Biochemist: The target is a NIPSNAP domain-containing protein from Actinomycetes: MIYELREYTVIPGRMPELVKRFNEYTLRLFKKHDIDCVFCTLTAIGENSHNELIYVVRFESSADRDEKWTTFVADPEWVEALELSEKAAGGPLVSSIRNRILSSAAFE

The starting binder is a nanobody: QLQLVESGGGLVQAGGSLRLSCTASGSTGTMGWFRQGPGKEREFVAVINRSGGATYYVDSVKGRFTISRDNAKNTLYLQMNSLKSEDTAVYYCAASLYDYTPLQYWGKGTRVTVSS

A model of the two together, with the target as the first chain:
């Protein structure tokens, strides 16, 4: 198992549209493409409070990750969701995305 | 501001071949080809990850089209063989800055016309 942490830095004022896109498209499309979303949260306290969305997805391997992301980003429904949400907001929703690939270890 | 410029479009007879190119102004993650035929919505054609190790194609082009990239030249390719009239479209290059992040950068497209 490997995990991927994604940190979206949201353009001020556009968090509602980003949450809407997650609820209407992103999370459903994760299920469609068998991408296991472990959690999806907003930063409540800390750097970038109220303008940061954080989620973690889980994959069986690097090969599994490549296969699932490749079909996800190519999905016309996902491409449409990006376009619709950015049109509704008047521009991009996020200013940056950071990611880390995380491995499991034997923790007791 | 990443910029994408497509080239290689043109008129070709059915059964023929074309090779499309897309040059990016800088380093890219995931890249892909999309197309929009007359009176149709834009549709996915093919996508490739940064390393070139993961590719995916729409069923209608499998076995006929090959996506590839040359990262030293910041260039994406689409080799199109056994072209059909249904392949007539404007072909768009798309890219992200990092692998598997949203495809936010798009070229202006290159026209491919397949005649009978």
């Amino acid at each position: 198992m490997i995990y991927e942490l994604r940190e979206y830095t949201v353009i001020p004022g556009r968090m509602p549209e980003l949450v809407k896109r997650f609820n209407e498209y992103t999370l459903r499309l994760f299920k469609k493409h068998d991408i296991d979303c472990v959690f999806c949260t907003l930063t409540a306290i800390g750097e970038n409070s109220h303008n940061e969305l954080i989620y973690v997805v889980r994959f069986e391997s690097s090969a599994d990750r490549d296969e699932k992301w490749t079909t996800f980003v190519a999905d016309p429904e996902w491409v449409e969701a990006l376009e619709l949400s950015e049109k509704a907001a008047g521009g991009p929703l996020v200013s940056s995305i950071r990611n880390r690939i995380l491995s499991s270890a034997a923790f007791e | 501001q990443l910029q994408l410029v497509e080239s290689g479009g043109g008129l070709v007879q059915a059964g023929g071949s074309l090779r499309l190119s897309c040059t990016a102004s800088g380093s890219t993650g995931t890249m892909g080809w999309f197309r929009q035929g007359p009176g149709k919505e834009r549709e996915f054609v093919a996508v490739i990850n940064r390393s070139g190790g993961a590719t995916y194609y729409v069923d209608s082009v499998k076995g006929r089209f090959t996506i590839s990239r040359d990262n030293a030249k910041n260039t994406l390719y689409l080799q199109m063989n056994s072209l059909k009239s249904e392949d007539t479209a404007v072909y768009y290059c798309a890219a992200s800055l990092y692998d598997y992040t949203p495809l936010q950068y798009w070229g202006k497209g290159t026209r491919v016309t397949v005649s009978s």

All structures and binding outcomes here are computational estimates, and none has been measured.

Numbering sequentially along each chain, the first design changes A to R at position 54 of the binder, where alanine rests against target D66. Is this likely to reinforce the interaction?

Structural biologist: No, it likely undermines it, so the start remains our reference. Arginine still lies against D66, but no salt bridge appears. The contacts don't explain the loss.

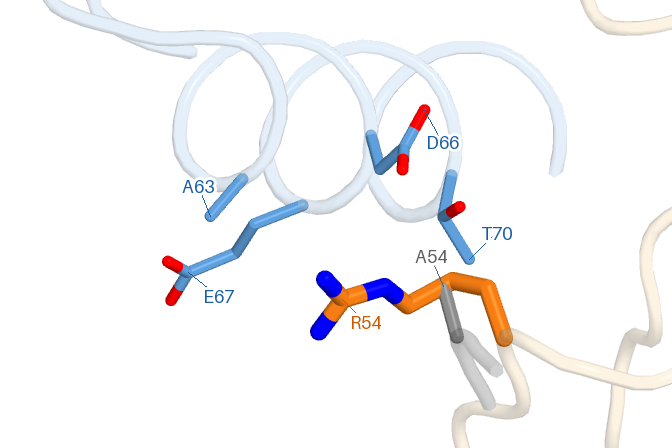
A to R at position 54, with the old side chain gray, the new one orange, and target residues, including D66 and E67, blue. Throughout, dashed lines are the polar contacts of just the one model drawn; some don't hold up in repeat predictions, and the text doesn't count them.

Biochemist: Binder Y100 lies against target R65, D66 and W69, hydrogen bonding to D66 and, through its backbone, to R6. Does Y to W at position 100 enhance affinity?

Structural biologist: No, predicted affinity is greatly diminished, and no reliable pose emerges. Tryptophan is bulkier and lacks the hydroxyl, so it probably fits this site poorly.

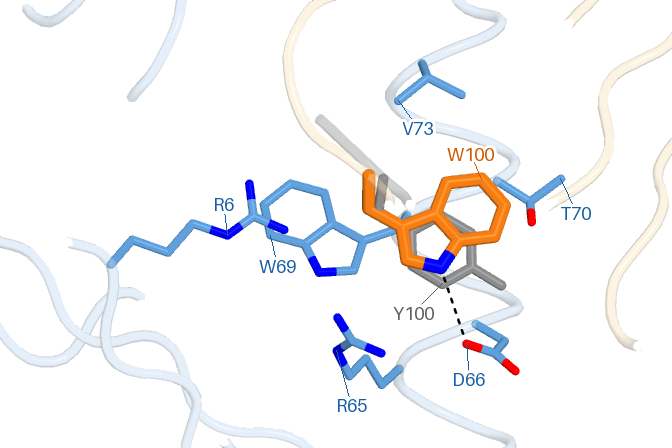
Y to W at position 100, among target R6, R65, D66 and W69.

Biochemist: Binder L103 grazes target V73 and L82. How does binding shift, if at all, with L to V at position 103?

Structural biologist: It shifts sharply downward in the prediction, leaving the binder's placement uncertain. Shorter valine may fall out of reach of those hydrophobic residues.

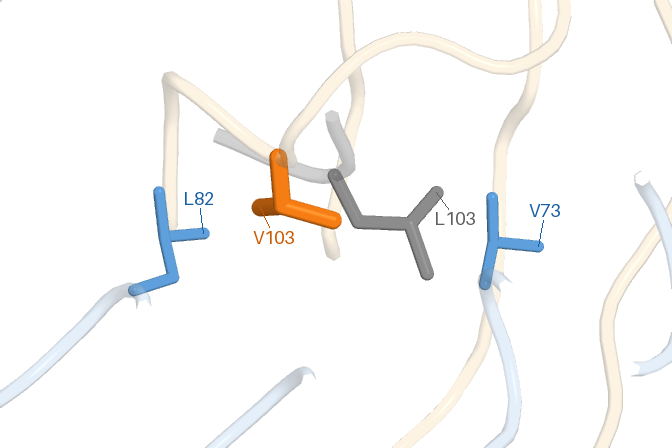
L to V at position 103, with target V73 and L82.

Biochemist: Binder N49 just brushes target D66. Is N to K at position 49 likely to strengthen the interaction?

Structural biologist: No, it likely weakens it severely, and there is no dependable pose. Lysine could complement the aspartate's charge, but perhaps lacks room.

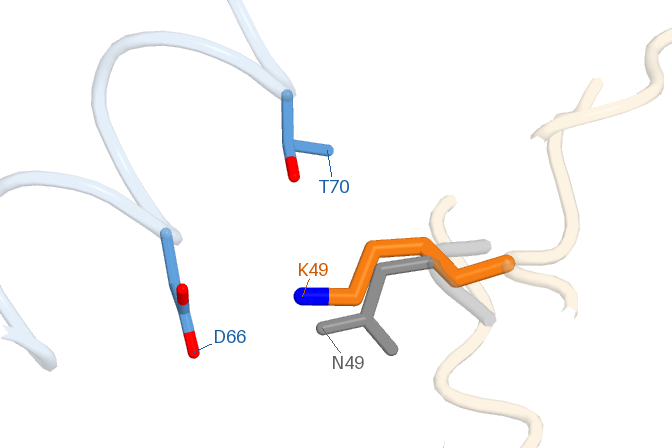
N to K at position 49, near target D66 and T70.

Biochemist: Does N to Q at position 49, keeping an amide near target D66, improve on the reference?

Structural biologist: No, computed affinity is far lower, again without a trustworthy pose. Glutamine is only a methylene longer, which suggests a tight space.

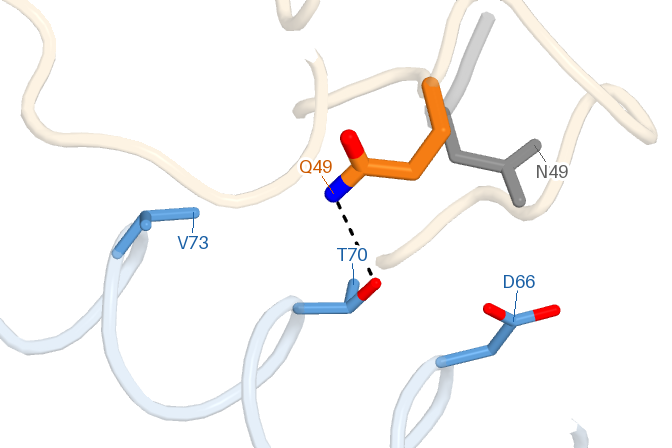
N to Q at position 49, near target D66, T70 and V73.

Biochemist: Binder P102 nestles against target W78, L82 and I97. Which way does binding move with P to L at position 102?

Structural biologist: It is predicted to fall steeply, with no clear docking arrangement. Both residues are nonpolar, so proline's compact ring or its restraint on the backbone probably matters.

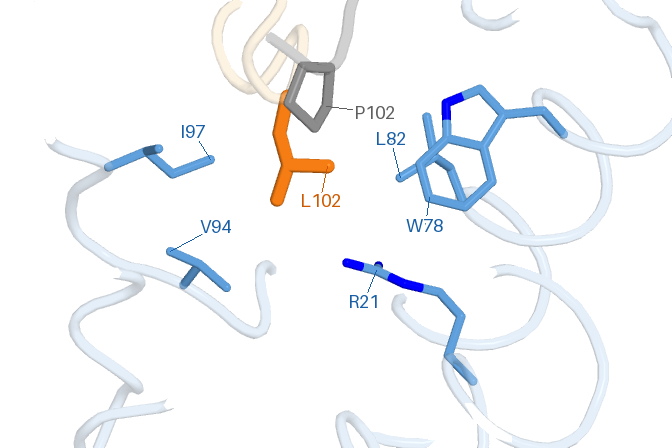
P to L at position 102, with target W78, L82 and I97.

Biochemist: One design combines T to K at position 30, D to E at position 99 and L to W at position 103. On the target, the threonine grazes V73, the aspartate R6, and the leucine V73 and L82. Is the interaction likely to be reinforced?

Structural biologist: No, it is likely much undermined. The pose is uncertain, and I can't assign the loss to any one mutation.

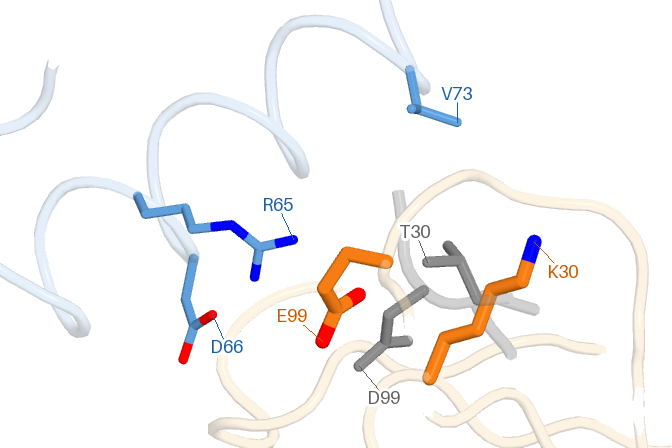
D to E at position 99 and T to K at position 30, with target R65, D66 and V73.

Biochemist: Given binder T30's faint contact with target V73, does T to L at position 30 enhance affinity?

Structural biologist: No, predicted affinity is comparable, so we keep the start. Binder L30 and L103 settle against target V73, while binder F34 and F44 reach target A74 and P76, respectively. These extra contacts apparently add little.

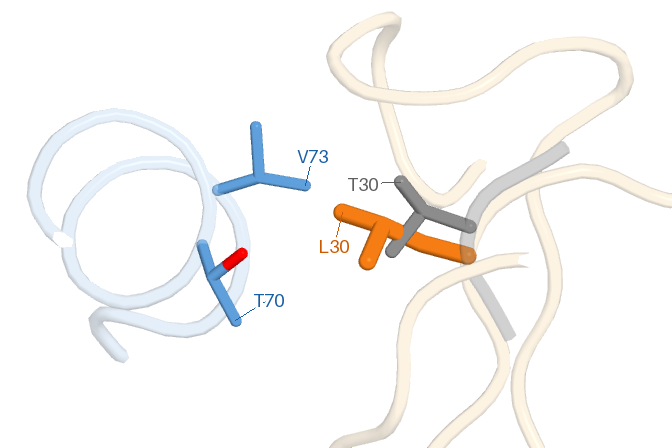
T to L at position 30, beside target T70 and V73.

Biochemist: Binder T101 leans on I97 in a target strand. How does binding respond to T to E at position 101?

Structural biologist: It shifts upward in the prediction, making this the reference. Glutamate only skims target V73 and I97. Binder T30, F34 and F44 gain contacts with target V73, A74 and P76, respectively, but binder P102 leaves target I97, and hydrogen bonds to target R6 and E86 disappear. That exchange doesn't clearly explain the gain.

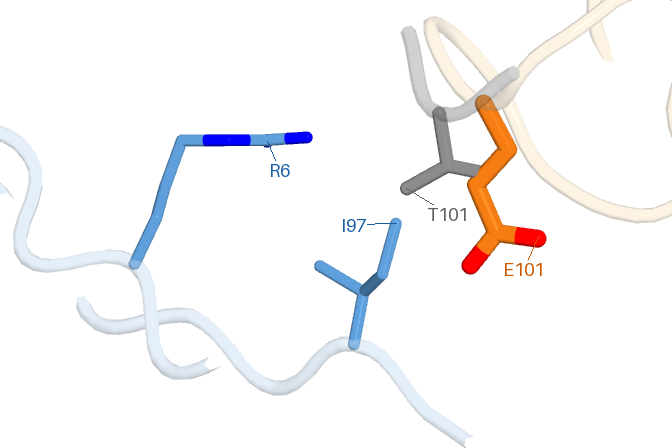
T to E at position 101, with target R6 and I97.

Biochemist: Now take A to S at position 54, Y to W at position 98 and E to G at position 101. The alanine touches target D66 and T70, the tyrosine has no consistent partner, and the glutamate skims target V73 and I97. Is a stronger interaction likely?

Structural biologist: No, it is likely left about as is, and the reference stands. Binder S54 hydrogen bonds to target T70 and the D66 backbone, and binder W98 covers target V94 through I97, while the glycine makes only faint contacts. The bonds to target R6 and E86 return, but the contacts just gained by binder T30, F34 and F44 go, so the effects may cancel.

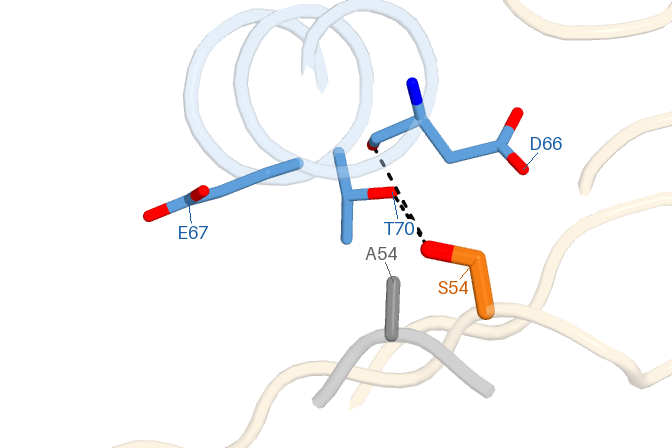
A to S at position 54, with target D66, E67 and T70.

Biochemist: In the reference, binder L103 brushes target V73 and A74. Does L to W at position 103 alone enhance affinity?

Structural biologist: Yes, predicted affinity is enhanced, and W103 joins E101 in the reference. Tryptophan presses against target V73 and L82 and hydrogen bonds to the V73 backbone, while binder Y100 regains its bond to target R6. The large ring probably spans a gap that leucine and valine cannot. The earlier triple's loss may therefore reflect its other mutations or its different background.

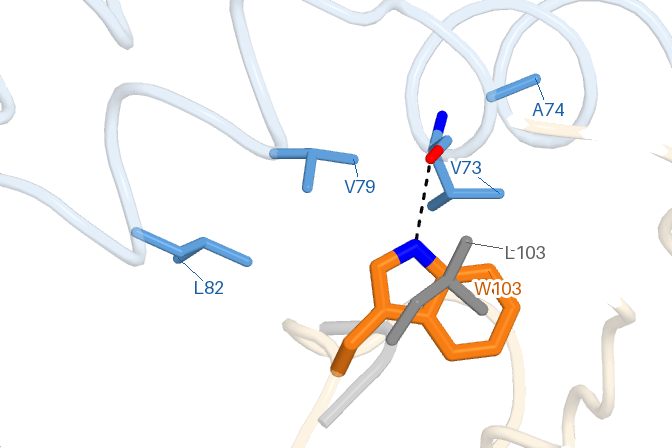
L to W at position 103, with target V73, A74, V79 and L82.

Biochemist: Binder P102 now sits against target W78 and L82. How does P to L at position 102 shift binding in this setting?

Structural biologist: Far downward again, by prediction. Leucine contacts target I97 instead, and even a new salt bridge from binder E101 to target R6 doesn't compensate. Proline seems to hold the loop in a suitable shape.

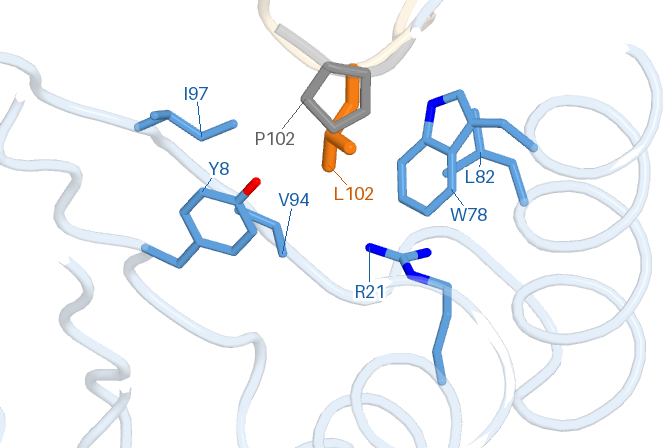
P to L at position 102, among target W78, L82, V94 and I97.

Biochemist: Binder Q104 has no lasting target contact here. Is Q to S at position 104 likely to reinforce the interaction?

Structural biologist: No, it likely changes little, so the reference keeps glutamine. Serine finds no regular partner either, which may be why.

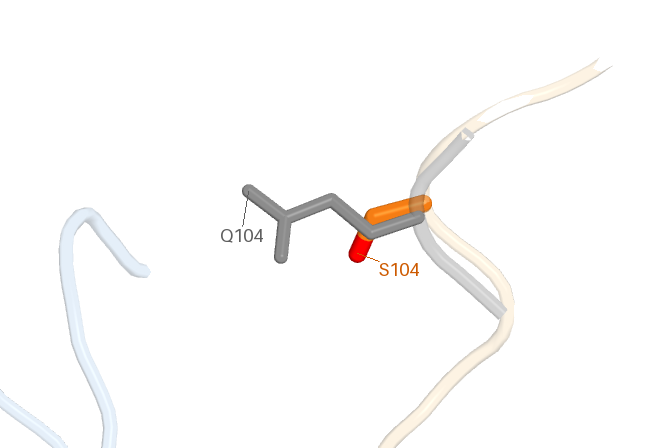
Q to S at position 104, with no target residue close enough to draw.

Biochemist: Binder Y100 bonds to target R6 and D66 and lies against R65, D66, W69 and T70. Does Y to I at position 100 raise affinity?

Structural biologist: No, expected affinity drops greatly, and the binder can't be placed reliably. Branched isoleucine presumably replaces neither the flat ring nor its hydroxyl.

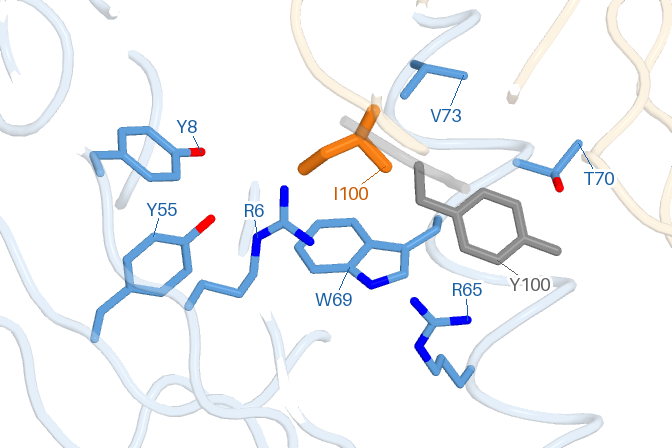
Y to I at position 100, among target R6, R65, W69 and T70.

Biochemist: Binder V47 rests on T70 in a target helix. What happens to binding with V to P at position 47?

Structural biologist: Modelled binding falls sharply, with no credible pose. Proline lacks a backbone NH and may distort this framework strand.

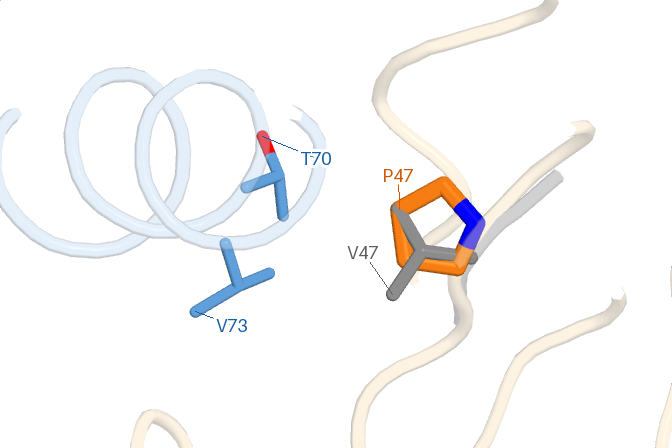
V to P at position 47, with the variant laid onto the earlier design's pose near target T70 and V73.

Biochemist: Binder N49 still only grazes target D66. Is N to F at position 49 likely to strengthen the interaction?

Structural biologist: No, it likely weakens it greatly. The ring reaches target W69, but the pose shifts, trading contacts with target V79, A74 and D66 for others at T70 and N99. As with lysine and glutamine, extra size seems to be the problem.

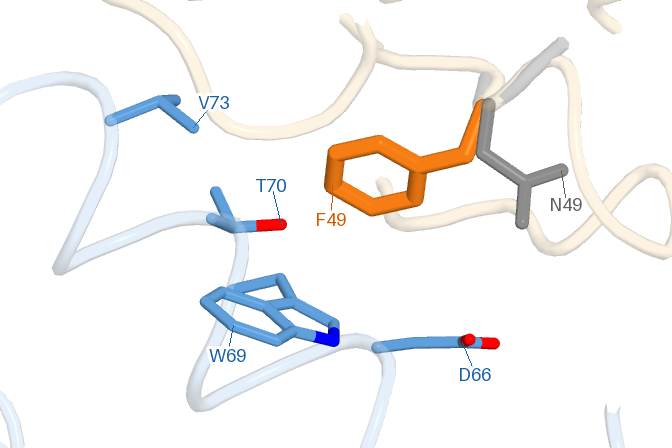
N to F at position 49, with the old binder laid onto the new pose near target D66, W69 and T70.

Biochemist: Back at the tyrosine that bonds to target R6 and D66, does Y to L at position 100 enhance affinity?

Structural biologist: No, predicted affinity is much diminished. Leucine keeps the backbone bond and touches target R6 and W69, but loses R65, D66 and T70. All three replacements suggest that this site needs tyrosine's particular shape and hydroxyl.

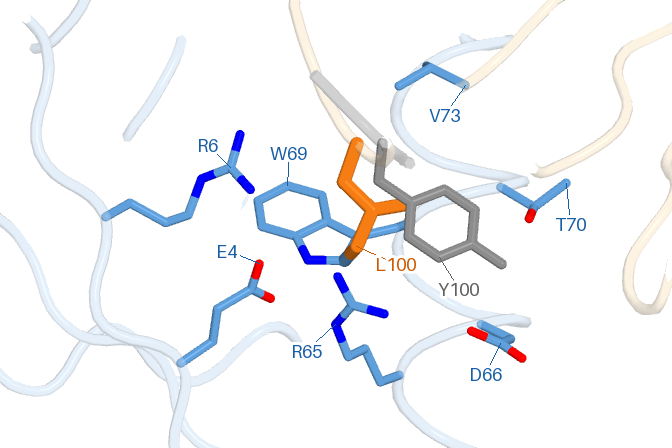
Y to L at position 100, among target R6, R65, D66 and W69.

Biochemist: Consider Y to W at position 98, E to G at position 101 and Q to S at position 104. Of the old residues, only the glutamate has a steady contact, with target I97. How does binding shift, if at all?

Structural biologist: It is predicted to shift upward, and all three enter the reference. Binder W98 lies across target V94, S95, S96 and I97, and binder S104 hydrogen bonds to target E86. The glycine hardly engages the target, and binder P102 leaves target W78. Glycine may let the loop adjust, but no mutation earns the credit alone: each has also appeared in a design with little predicted change.

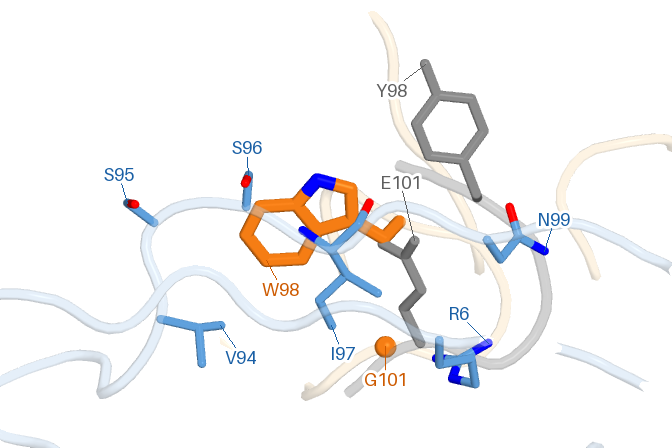
Y to W at position 98 and E to G at position 101, with target R6 and V94 through I97.

Biochemist: Binder D99 makes a backbone hydrogen bond to target R6. Is D to S at position 99 likely to reinforce the interaction?

Structural biologist: No, it likely stays about the same, so aspartate remains. Serine keeps that bond and adds another to target R65, while binder Y100 reaches target V73. Perhaps the backbone contact matters more than the choice between these short side chains.

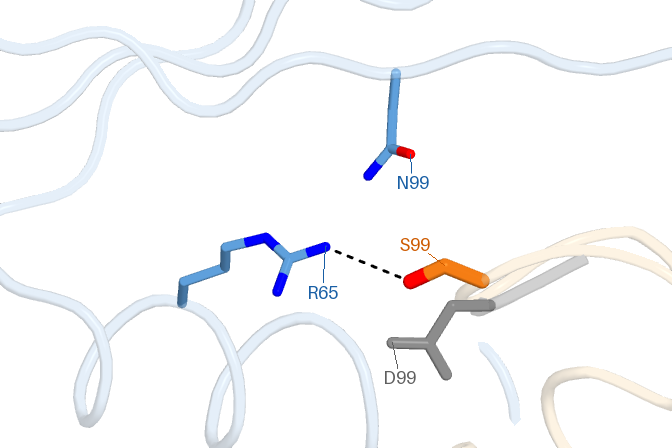
D to S at position 99, with target R65 and N99.

Biochemist: Which design ranks highest overall?

Structural biologist: The one carrying W98, G101, W103 and S104, which has a confidently modelled interface and is predicted to bind far better than the start: QLQLVESGGGLVQAGGSLRLSCTASGSTGTMGWFRQGPGKEREFVAVINRSGGATYYVDSVKGRFTISRDNAKNTLYLQMNSLKSEDTAVYYCAASLWDYGPWSYWGKGTRVTVSS

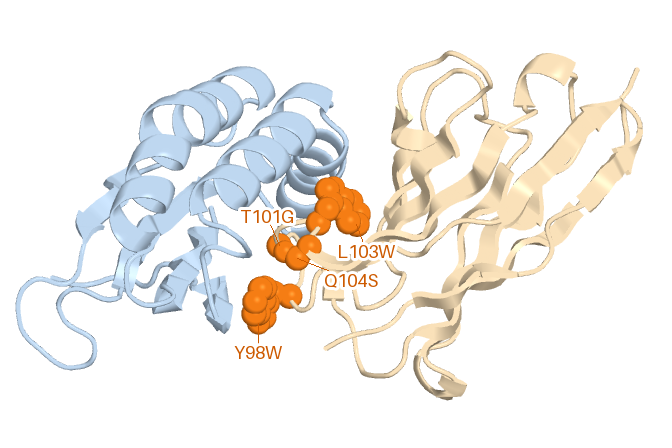
The whole final complex, with the target pale blue, the binder pale orange, and side chains that differ from the start as orange spheres.

Biochemist: What does this target want from a binder?

Structural biologist: The predictions favor an aromatic-rich binder loop. It has tyrosine at 100 against target R65, D66, W69 and T70, proline at 102 against target L82, and tryptophan at 103 spanning target V73 and L82, with backbone bonds from 99 and 100 to target R6. As a group, they also favor tryptophan at 98 over target V94 through I97, glycine at 101, and serine at 104 bonding to target E86.

Around that loop, binder F34, F44, V47, A54 and Y56 cover the target's helical surface, and binder R42 forms a salt bridge with target E83, though of these only 47 and 54 are varied here. The predictions argue against replacing binder Y100 or P102, shrinking 103, enlarging N49, or putting proline at 47 or arginine at 54.